# An antibody against an Escherichia coli cold shock domain-containing protein

Target sequence: MEGVIKWFSEEKGYGFITATNNIDYYFHVSDIKGSLLPEKGQNAHFNAESTSKGHRAKNITLTKNNIASDNRLDFCKNCNKKSFQE

Starting antibody Fv, numbered sequentially along each chain: VH: QVQLQQSDAELVKPGASVKISCKASGYTYTRFYIHWVKQKPEQGLEWIGYIRMSDGSTKYNEKFKGKATLTADKSSSTAYMQLNSLTSEDSAVYFCKMTPHEYWGQGTTLTVSS VL: DIVMTQSQKFMSTSLGNRVSVTCKASQNVGNDVAWFQQKPGQSPKTLIYSAFLDLSGVPDRFTGSGSGTDFTLTINNVQSEDLAEYFCQQHKNGIPTFGGGTKLEIK

The predicted pose of the binder on its target:
């Protein structure tokens, strides 16, 4: 299932995803694959679960469109290599 | 996956200071908190404070102000807790915990003995 | 400080049974209660965050419930590996505080 991060609290470690069906799914950061923290507006893929407390998103994969980028990657064969690239 | 590795057990004399480390390893970004928790044998858990790794800001339980000092080395993803003016009341197991992910370190036993 | 009270210091049960560990806050903490498991000689493990949010990798038989001042950790289908001490913690505002713990024995 696909959705967008509606909000996330870094302090509390949980938030909501609005799915493409307009249903909100709650999640904890432990439901996210890897250690990236989600940001509002970020696209997500997840497994939907119905629980007694409501709809929950599990096995969340985030799209990496919020990676801070730095384009100072330089390369010179005959001088100091100064490059970084995403 | 993130792991928290704490420094080895310490045996120290009263009046000394000790610095306990908690190193986060794995592929992580620096937006997390390290909390420190004290556990004495047959007693409950006490929250000491946290340090926010991204900016080094701290929060302390008032009970531990002056006893504990929390610091971090962002480049090595390592948090430190220094305990000063040690007494037998400071003998305990000290845990670090990462939030919001809720990972726990293995604990560091501190024994203060004359 | 907000006092967290676990009135049962010890509980005993049998494999497969359902057990409930309770925790009472001295004032309203909303949903801001966590539950930890500590097996003998080990560090704590977080089971439940914000009253009901089980963490990934925690068995489905662990569920949290409650709000305000009264909170419950329910363990369904108790297994031998559930031998541990269970702590509640409030994490609303200010200084987090822990309950005194409940030791679960499995007969």
């Amino acid at each position: 299932m696909e959705g967008v991060i509606k909000w996330f609290s870094e302090e509390k470690g949980y938030g909501f995803i609005t799915a493409t069906n307009n249903i909100d799914y709650y999640f904890h950061v432990s439901d996210i694959k890897g250690s990236l923290l989600p940001e509002k507006g970020q696209n997500a893929h997840f497994n939907a679960e119905s629980t007694s407390k409501g709809h929950r998103a599990k096995n969340i994969t985030l799209t990496k469109n919020n990676i801070a980028s730095d384009n100072r990657l330089d390369f010179c064969k005959n001088c100091n290599k100064k490059s970084f690239q995403e | 996956q993130v792991q928290l590795q704490q420094s080895d057990a310490e045996l120290v004399k009263p009046g000394a200071s000790v610095k306990i480390s908690c190193k986060a390893s794995g592929y992580t970004y620096t937006r997390f908190y390290i909390h420190w928790v004290k556990q004495k044998p047959e007693q409950g858990l006490e929250w000491i404070g946290y340090i926010r790794m991204s900016d080094g800001s701290t929060k302390y339980n008032e009970k531990f102000k002056g006893k504990a000092t929390l610091t971090a080395d962002k480049s090595s993803s390592t948090a430190y807790m220094q305990l000063n003016s040690l007494t037998s009341e400071d003998s305990a197991v000290y845990f670090c915990k990462m939030t919001p992910h809720e990972y726990w370190g293995q604990g560091t036993t501190l024994t203060v003995s004359s | 400080d907000i006092v967290m009270t676990q009135s049962q210091k010890f509980m005993s049960t049998s494999l497969g049974n359902r057990v409930s560990v309770t925790c009472k806050a001295s004032q309203n903490v909303g949903n801001d209660v966590a539950w930890f498991q500590q097996k003998p000689g080990q560090s704590p493990k977080t089971l439940i965050y914000s009253a009901f949010l089980d963490l990934s990798g925690v068995p489905d038989r662990f569920t949290g419930s409650g709000s305000g001042t009264d909170f419950t950790l329910t363990i369904n289908n108790v297994q031998s590996e559930d031998l541990a001490e269970y702590f509640c913690q409030q994490h609303k505002n200010g200084i987090p505080t822990f309950g005194g713990g409940t030791k679960l024995e499995i007969k």

All structures and effects on binding here are computer predictions, not measurements.

## Heavy CDR1 and the light chain

Q: Could heavy Y27W and Y29G cost the binder some of its grip?

A: No, the predicted grip stays about as before, and the starting design remains the reference. Heavy Trp27 rests against target Ser35 where tyrosine made a backbone hydrogen bond, and heavy Gly29 gives up the contact with target Leu36. Light Asp54 also loses its salt bridge to target Lys58. These contacts seem dispensable in this candidate.

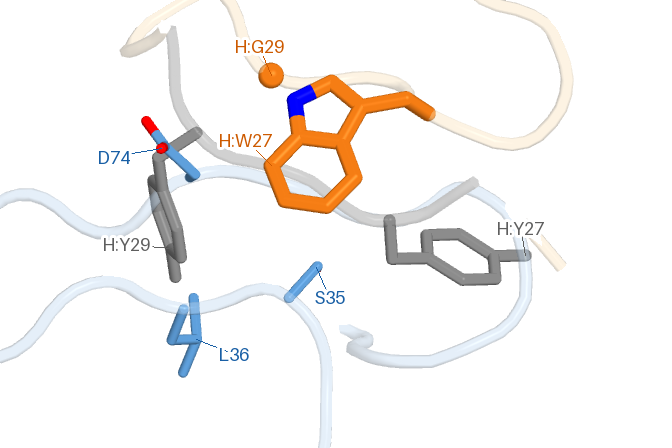
Heavy Y27W and Y29G near target Ser35 and Leu36, with old side chains gray, new ones orange and target residues blue. In every panel, a dashed line is a polar contact in that particular model; the description keeps to bonds found in a majority of the models.

Q: After heavy R31K and light D54Y, does the binder attach better?

A: No, it is predicted to attach about as before, so neither swap is kept. In the reference, heavy Arg31 forms salt bridges with target Glu10 and Glu39, and light Asp54 with target Arg56 and Lys58. Lysine keeps its charge while tyrosine has none, but the candidate's pose is too uncertain to show what either does.

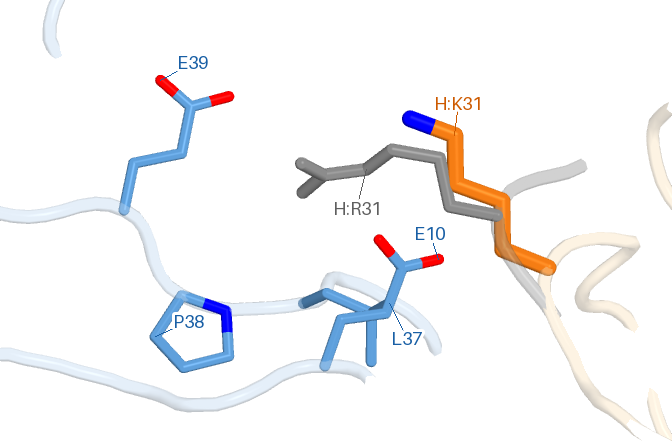
Heavy R31K with target Glu10, Leu37 and Glu39.

Q: Is the light Y49V candidate a stronger or weaker binder than the reference?

A: Far stronger, by prediction, and it becomes the reference. Light Tyr49, a framework residue, lay against target Lys12 and His28, whereas valine only grazes His28. The binder shifts, bringing light Leu53 onto that histidine. Removing the bulky ring may let the neighboring loop settle better.

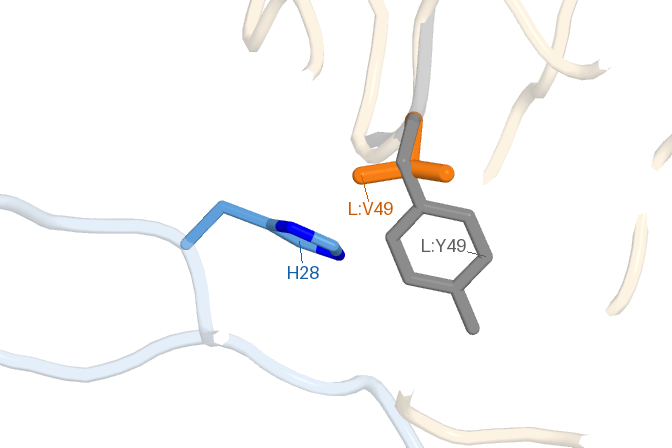
Light Y49V beside target His28, with the old binder overlaid on the new pose.

## The heavy loops and light CDR2

Q: Suppose someone swapped in heavy S54F, D55M and P100H. Would that be an upgrade?

A: No, a large predicted downgrade, with no reliable pose. Heavy Ser54 and Asp55 had no steady hold on the target, but heavy Pro100, in CDR3, nestled against target Gly13 and Val29. Histidine may fit poorly there, though the three swaps cannot be separated.

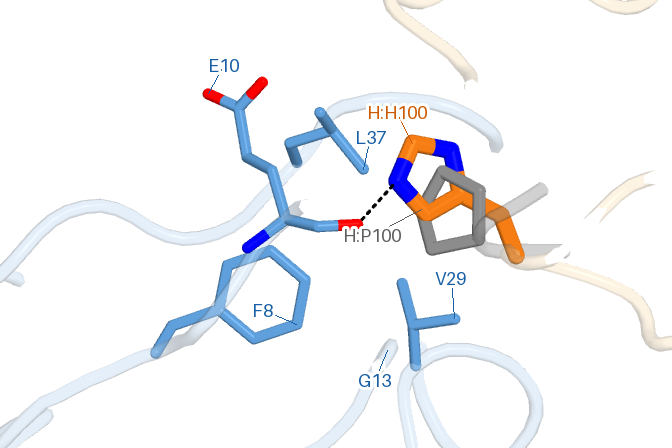
Heavy P100H with target Gly13 and Val29.

Q: Should the candidate with heavy R31F and D55R be considered a downgrade?

A: Yes, the prediction is a downgrade. Heavy Phe31 lies against target Glu10 and Leu37 but cannot make arginine's salt bridges, while heavy Arg55 merely brushes target Asp74. The pose shifts, moving heavy Tyr29 from target Leu36 to Ser35. Losing a positive charge beside the glutamates is a plausible cause.

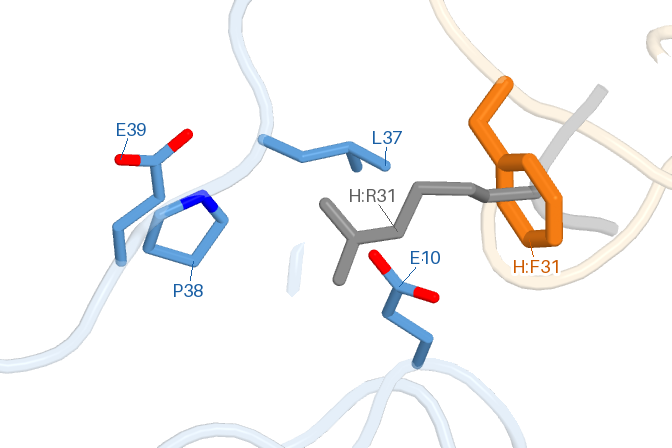
Heavy R31F with target Glu10, Leu37 and Glu39.

Q: Would light S50Y and L55F tighten or loosen the grip?

A: Loosen it, in the model. Light Tyr50 touches target Tyr14 as serine did, and light Phe55 adds target Ser30 to leucine's contact with His28. But the binder moves, and light Leu53 leaves target Tyr14 and His28. The added rings may displace a well-placed neighbor.

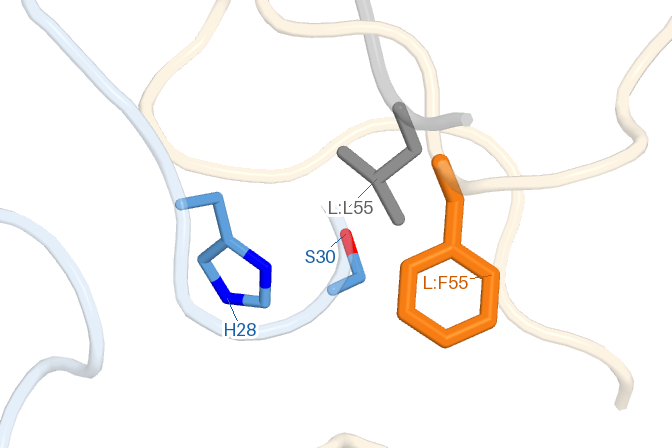
Light L55F with target His28 and Ser30.

Q: Could light D54N weaken the binder's hold?

A: No, the predicted hold is about the same, and the reference stands. Asparagine keeps the backbone hydrogen bond to target Arg56 but loses aspartate's salt bridge, and a shift takes heavy His101 off target Val29. The negative charge appears optional.

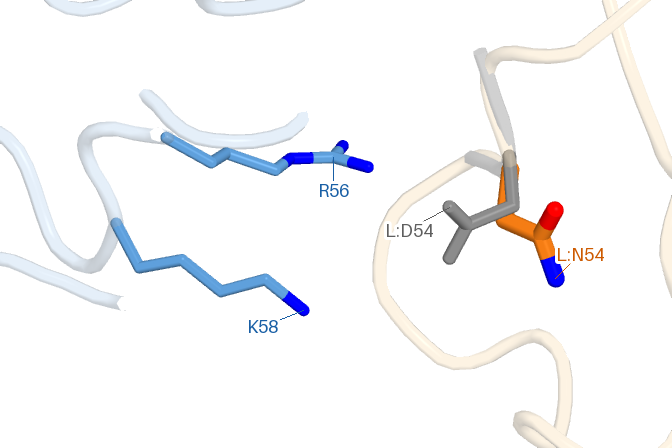
Light D54N with target Arg56 and Lys58.

Q: Does the binder attach better after heavy P100K?

A: No, it is predicted to attach far less well, and no dependable pose emerges. This lone swap shows that the position matters. Proline's compact ring sat against target Gly13 and Val29 and probably steadied the loop, roles for which a long, charged lysine is ill suited.

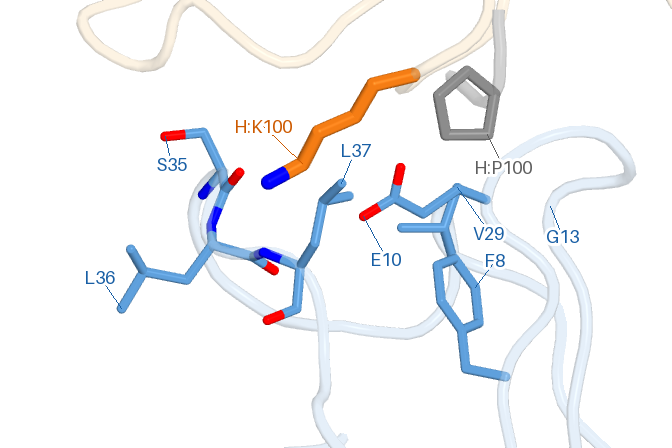
Heavy P100K overlaid on the earlier pose, near target Gly13, Val29 and Leu37.

## The target's charged loops and aromatic strands

Q: Is the light F52D candidate stronger or weaker than the reference?

A: Weaker, as computed. Phenylalanine, in light CDR2, lay against target Tyr26 and Lys53. In a shifted pose, aspartate leaves Tyr26 and gains a salt bridge and a backbone hydrogen bond with Lys53. An exposed charge pair competes with water and may be worth less than nonpolar contact.

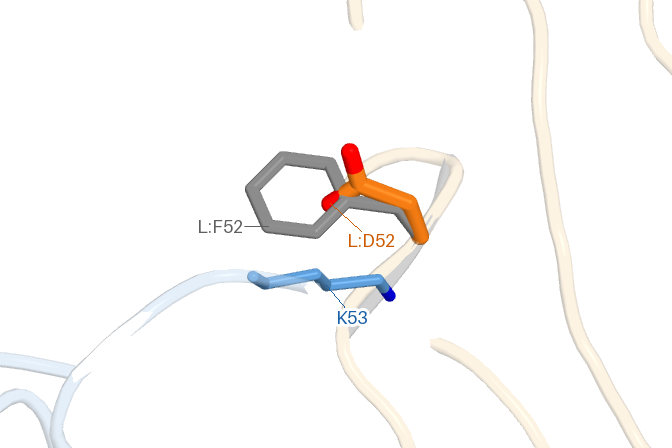
Light F52D beside target Lys53, with the old binder overlaid on the new pose.

Q: Would swapping in heavy R31T and light L53M be an upgrade?

A: No, a predicted downgrade. Light Met53 preserves leucine's contacts with target Tyr14, Tyr26 and His28, but short heavy Thr31 forms no salt bridges and hardly reaches target Glu10 and Leu37. As the pose shifts, heavy Tyr29 leaves target Leu36 and heavy His101 leaves target Leu37. The lost arginine is the likelier cause, though it is not isolated.

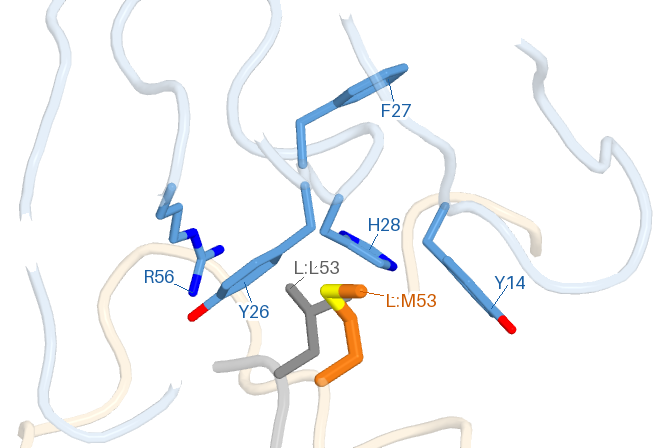
Light L53M with target Tyr14, Tyr26 and His28.

Q: Does the candidate with heavy R31V and G56Y count as a step down?

A: Yes, it is modelled as a step down. Heavy Val31 touches target Glu10 and Leu37 without salt bridges, and heavy Tyr56, like glycine, finds no steady partner. The binder shifts, and light Leu53 slips off target His28. Every candidate with a neutral residue at heavy 31 has now fared worse, although each carries a second swap.

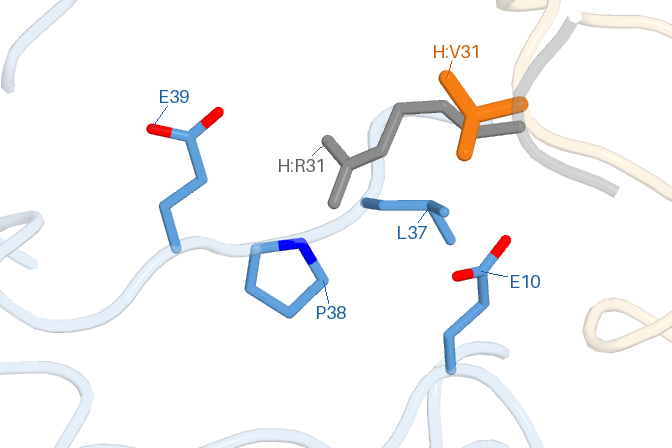
Heavy R31V with target Glu10, Leu37 and Glu39.

Q: Would heavy Y33N and light F52I tighten or loosen the grip?

A: Tighten it, by prediction, and both join the reference. Heavy Tyr33 only skimmed target Glu10 and Glu11, and asparagine makes no steady contact. Light Ile52 stays against target Lys53 but leaves Tyr26. The pose shifts, breaking the salt bridges from heavy Arg31 to target Glu39 and from heavy Arg52 to target Glu10. These contacts do not explain the gain.

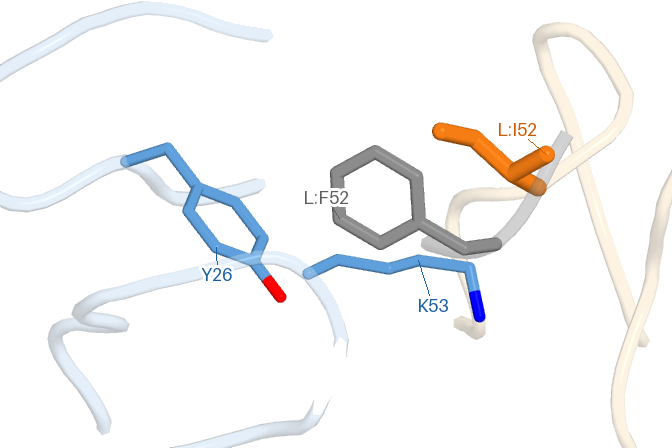
Light F52I with target Tyr26 and Lys53.

Q: Could heavy R52P and P100G, with light V49I, cost the binder some grip?

A: Yes, the predicted grip loosens greatly and the pose becomes uncertain. Heavy Arg52 and light Val49 only grazed target Glu10 and His28, respectively. Glycine at heavy 100 removes the ring that met target Gly13 and Val29, so shrinking this residue may be no better than enlarging it, though the other swaps could contribute.

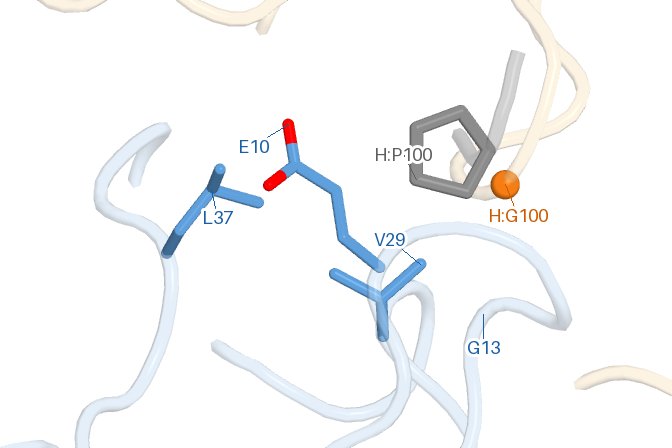
Heavy P100G with target Gly13 and Val29.

Q: After light D32F and S50M, does the binder attach better?

A: No, far less well in the prediction. Light Phe32, in CDR1, leans on target Lys12 where aspartate formed a salt bridge, and light Met50 presses on target Tyr14, which serine just brushed. Either the lost charge or crowding at light 50 could be responsible.

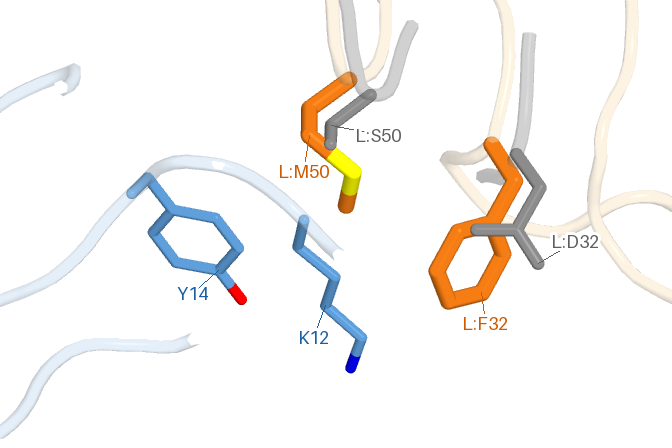
Light D32F and S50M with target Lys12 and Tyr14.

## Light CDR2 and the CDR3 loops

Q: Is the candidate with light L53I and D54N a stronger or weaker binder?

A: Stronger, as predicted, and it becomes the reference. Light Ile53 keeps target Tyr14 but leaves Tyr26 and His28, while light Asn54 retains only the backbone hydrogen bond to target Arg56. Elsewhere, heavy His101 settles against target Ser35 and heavy Tyr103 hydrogen-bonds to it, which may explain the gain. Light D54N alone made little difference on an earlier reference, so the credit stays with the pair.

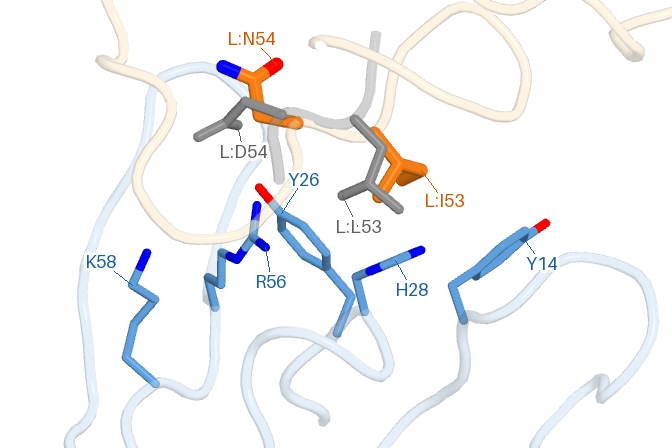
Light L53I and D54N with target Tyr14, Tyr26, His28 and Arg56.

Q: Suppose someone swapped in heavy Y27I, P100R and Y103R. Is that an upgrade?

A: No, a steep predicted downgrade, without a trustworthy pose. Both heavy tyrosines touched and hydrogen-bonded to target Ser35. Replacing heavy Pro100 with a long, charged residue echoes the lysine result, but the tyrosines may matter too.

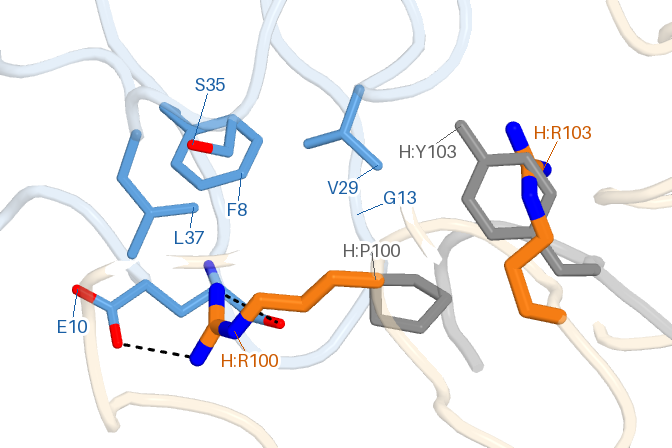
Heavy P100R and Y103R with target Gly13, Val29 and Ser35.

Q: Should the candidate with light I53L, H91S and P96A be considered a downgrade?

A: No, a predicted upgrade, and all three swaps are kept. Restored light Leu53 again spans target Tyr14, Tyr26 and His28, suggesting that its shape suits these rings. Light 91 and 96, in CDR3, have no steady target contact before or after, but could act indirectly.

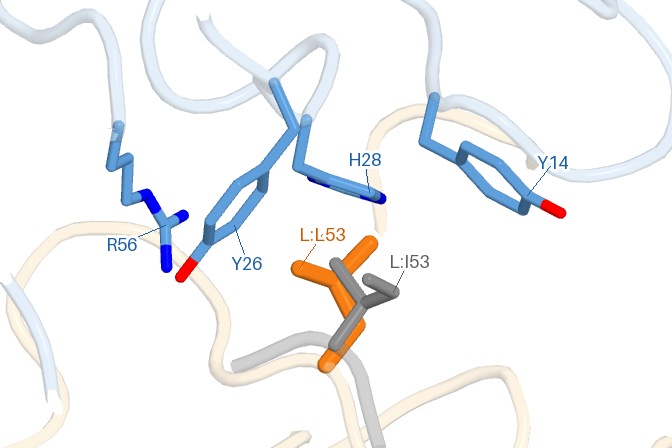
Light I53L with target Tyr14, Tyr26 and His28.

Q: Would light N54S and S56K tighten or loosen the grip?

A: Loosen it sharply, in the model, so the reference stands. Light Ser54 adds a hydrogen bond to target Arg56. Light Lys56 keeps the backbone bond to target Ser30 but loses serine's packing and hydrogen bond with target Asp31, and forms no salt bridge in return. Heavy Tyr103 also loses its bond to target Ser35. Lysine may be too long for this spot.

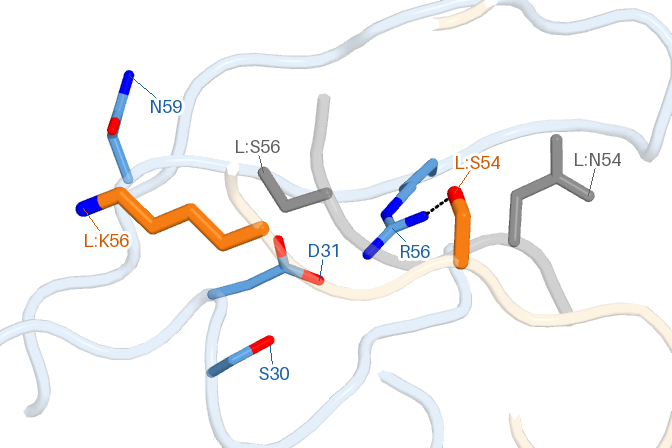
Light N54S and S56K with target Ser30, Asp31 and Arg56.

## The whole interface

The best design carries heavy Y33N and light Y49V, F52I, D54N, H91S and P96A. It is predicted to bind far better than the start, with a confidently modelled interface.

Final sequence: VH: QVQLQQSDAELVKPGASVKISCKASGYTYTRFNIHWVKQKPEQGLEWIGYIRMSDGSTKYNEKFKGKATLTADKSSSTAYMQLNSLTSEDSAVYFCKMTPHEYWGQGTTLTVSS VL: DIVMTQSQKFMSTSLGNRVSVTCKASQNVGNDVAWFQQKPGQSPKTLIVSAILNLSGVPDRFTGSGSGTDFTLTINNVQSEDLAEYFCQQSKNGIATFGGGTKLEIK

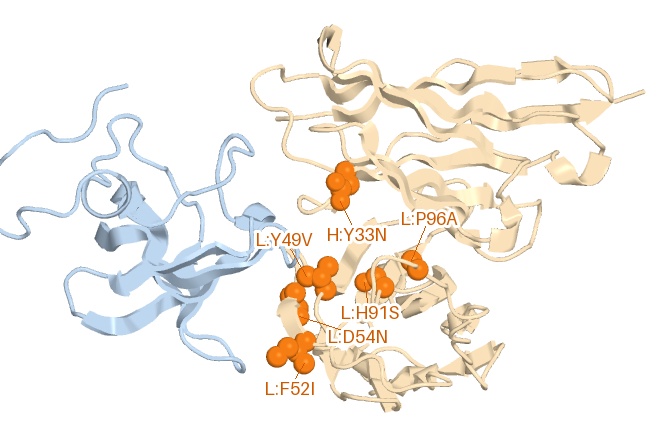
The final complex, with the target pale blue, the binder pale orange and side chains that differ from the start as orange spheres.

Q: What does this target want from a binder?

A: The predictions favor a compact proline at heavy 100 against target Gly13 and Val29, with heavy His101 and Tyr103 hydrogen-bonding to target Ser35. They favor complementary charges: heavy Arg31 facing target Glu10 and Glu39, and light Asp32 facing target Lys12, although neither was changed alone.

Along light CDR2, they favor a nonpolar residue at 52, leucine at 53 across target Tyr14, Tyr26 and His28, and a small serine at 56 beside target Ser30 and Asp31. Light 54 bonds to target Arg56 through the backbone and needs no charge. The clearest single gain comes from trimming light Tyr49 to valine.

The predictions argue against replacing heavy Pro100 or putting aspartate at light 52. Less certainly, they argue against neutral residues at heavy 31 or light 32, bulk at light 50 or 55, and lysine at light 56.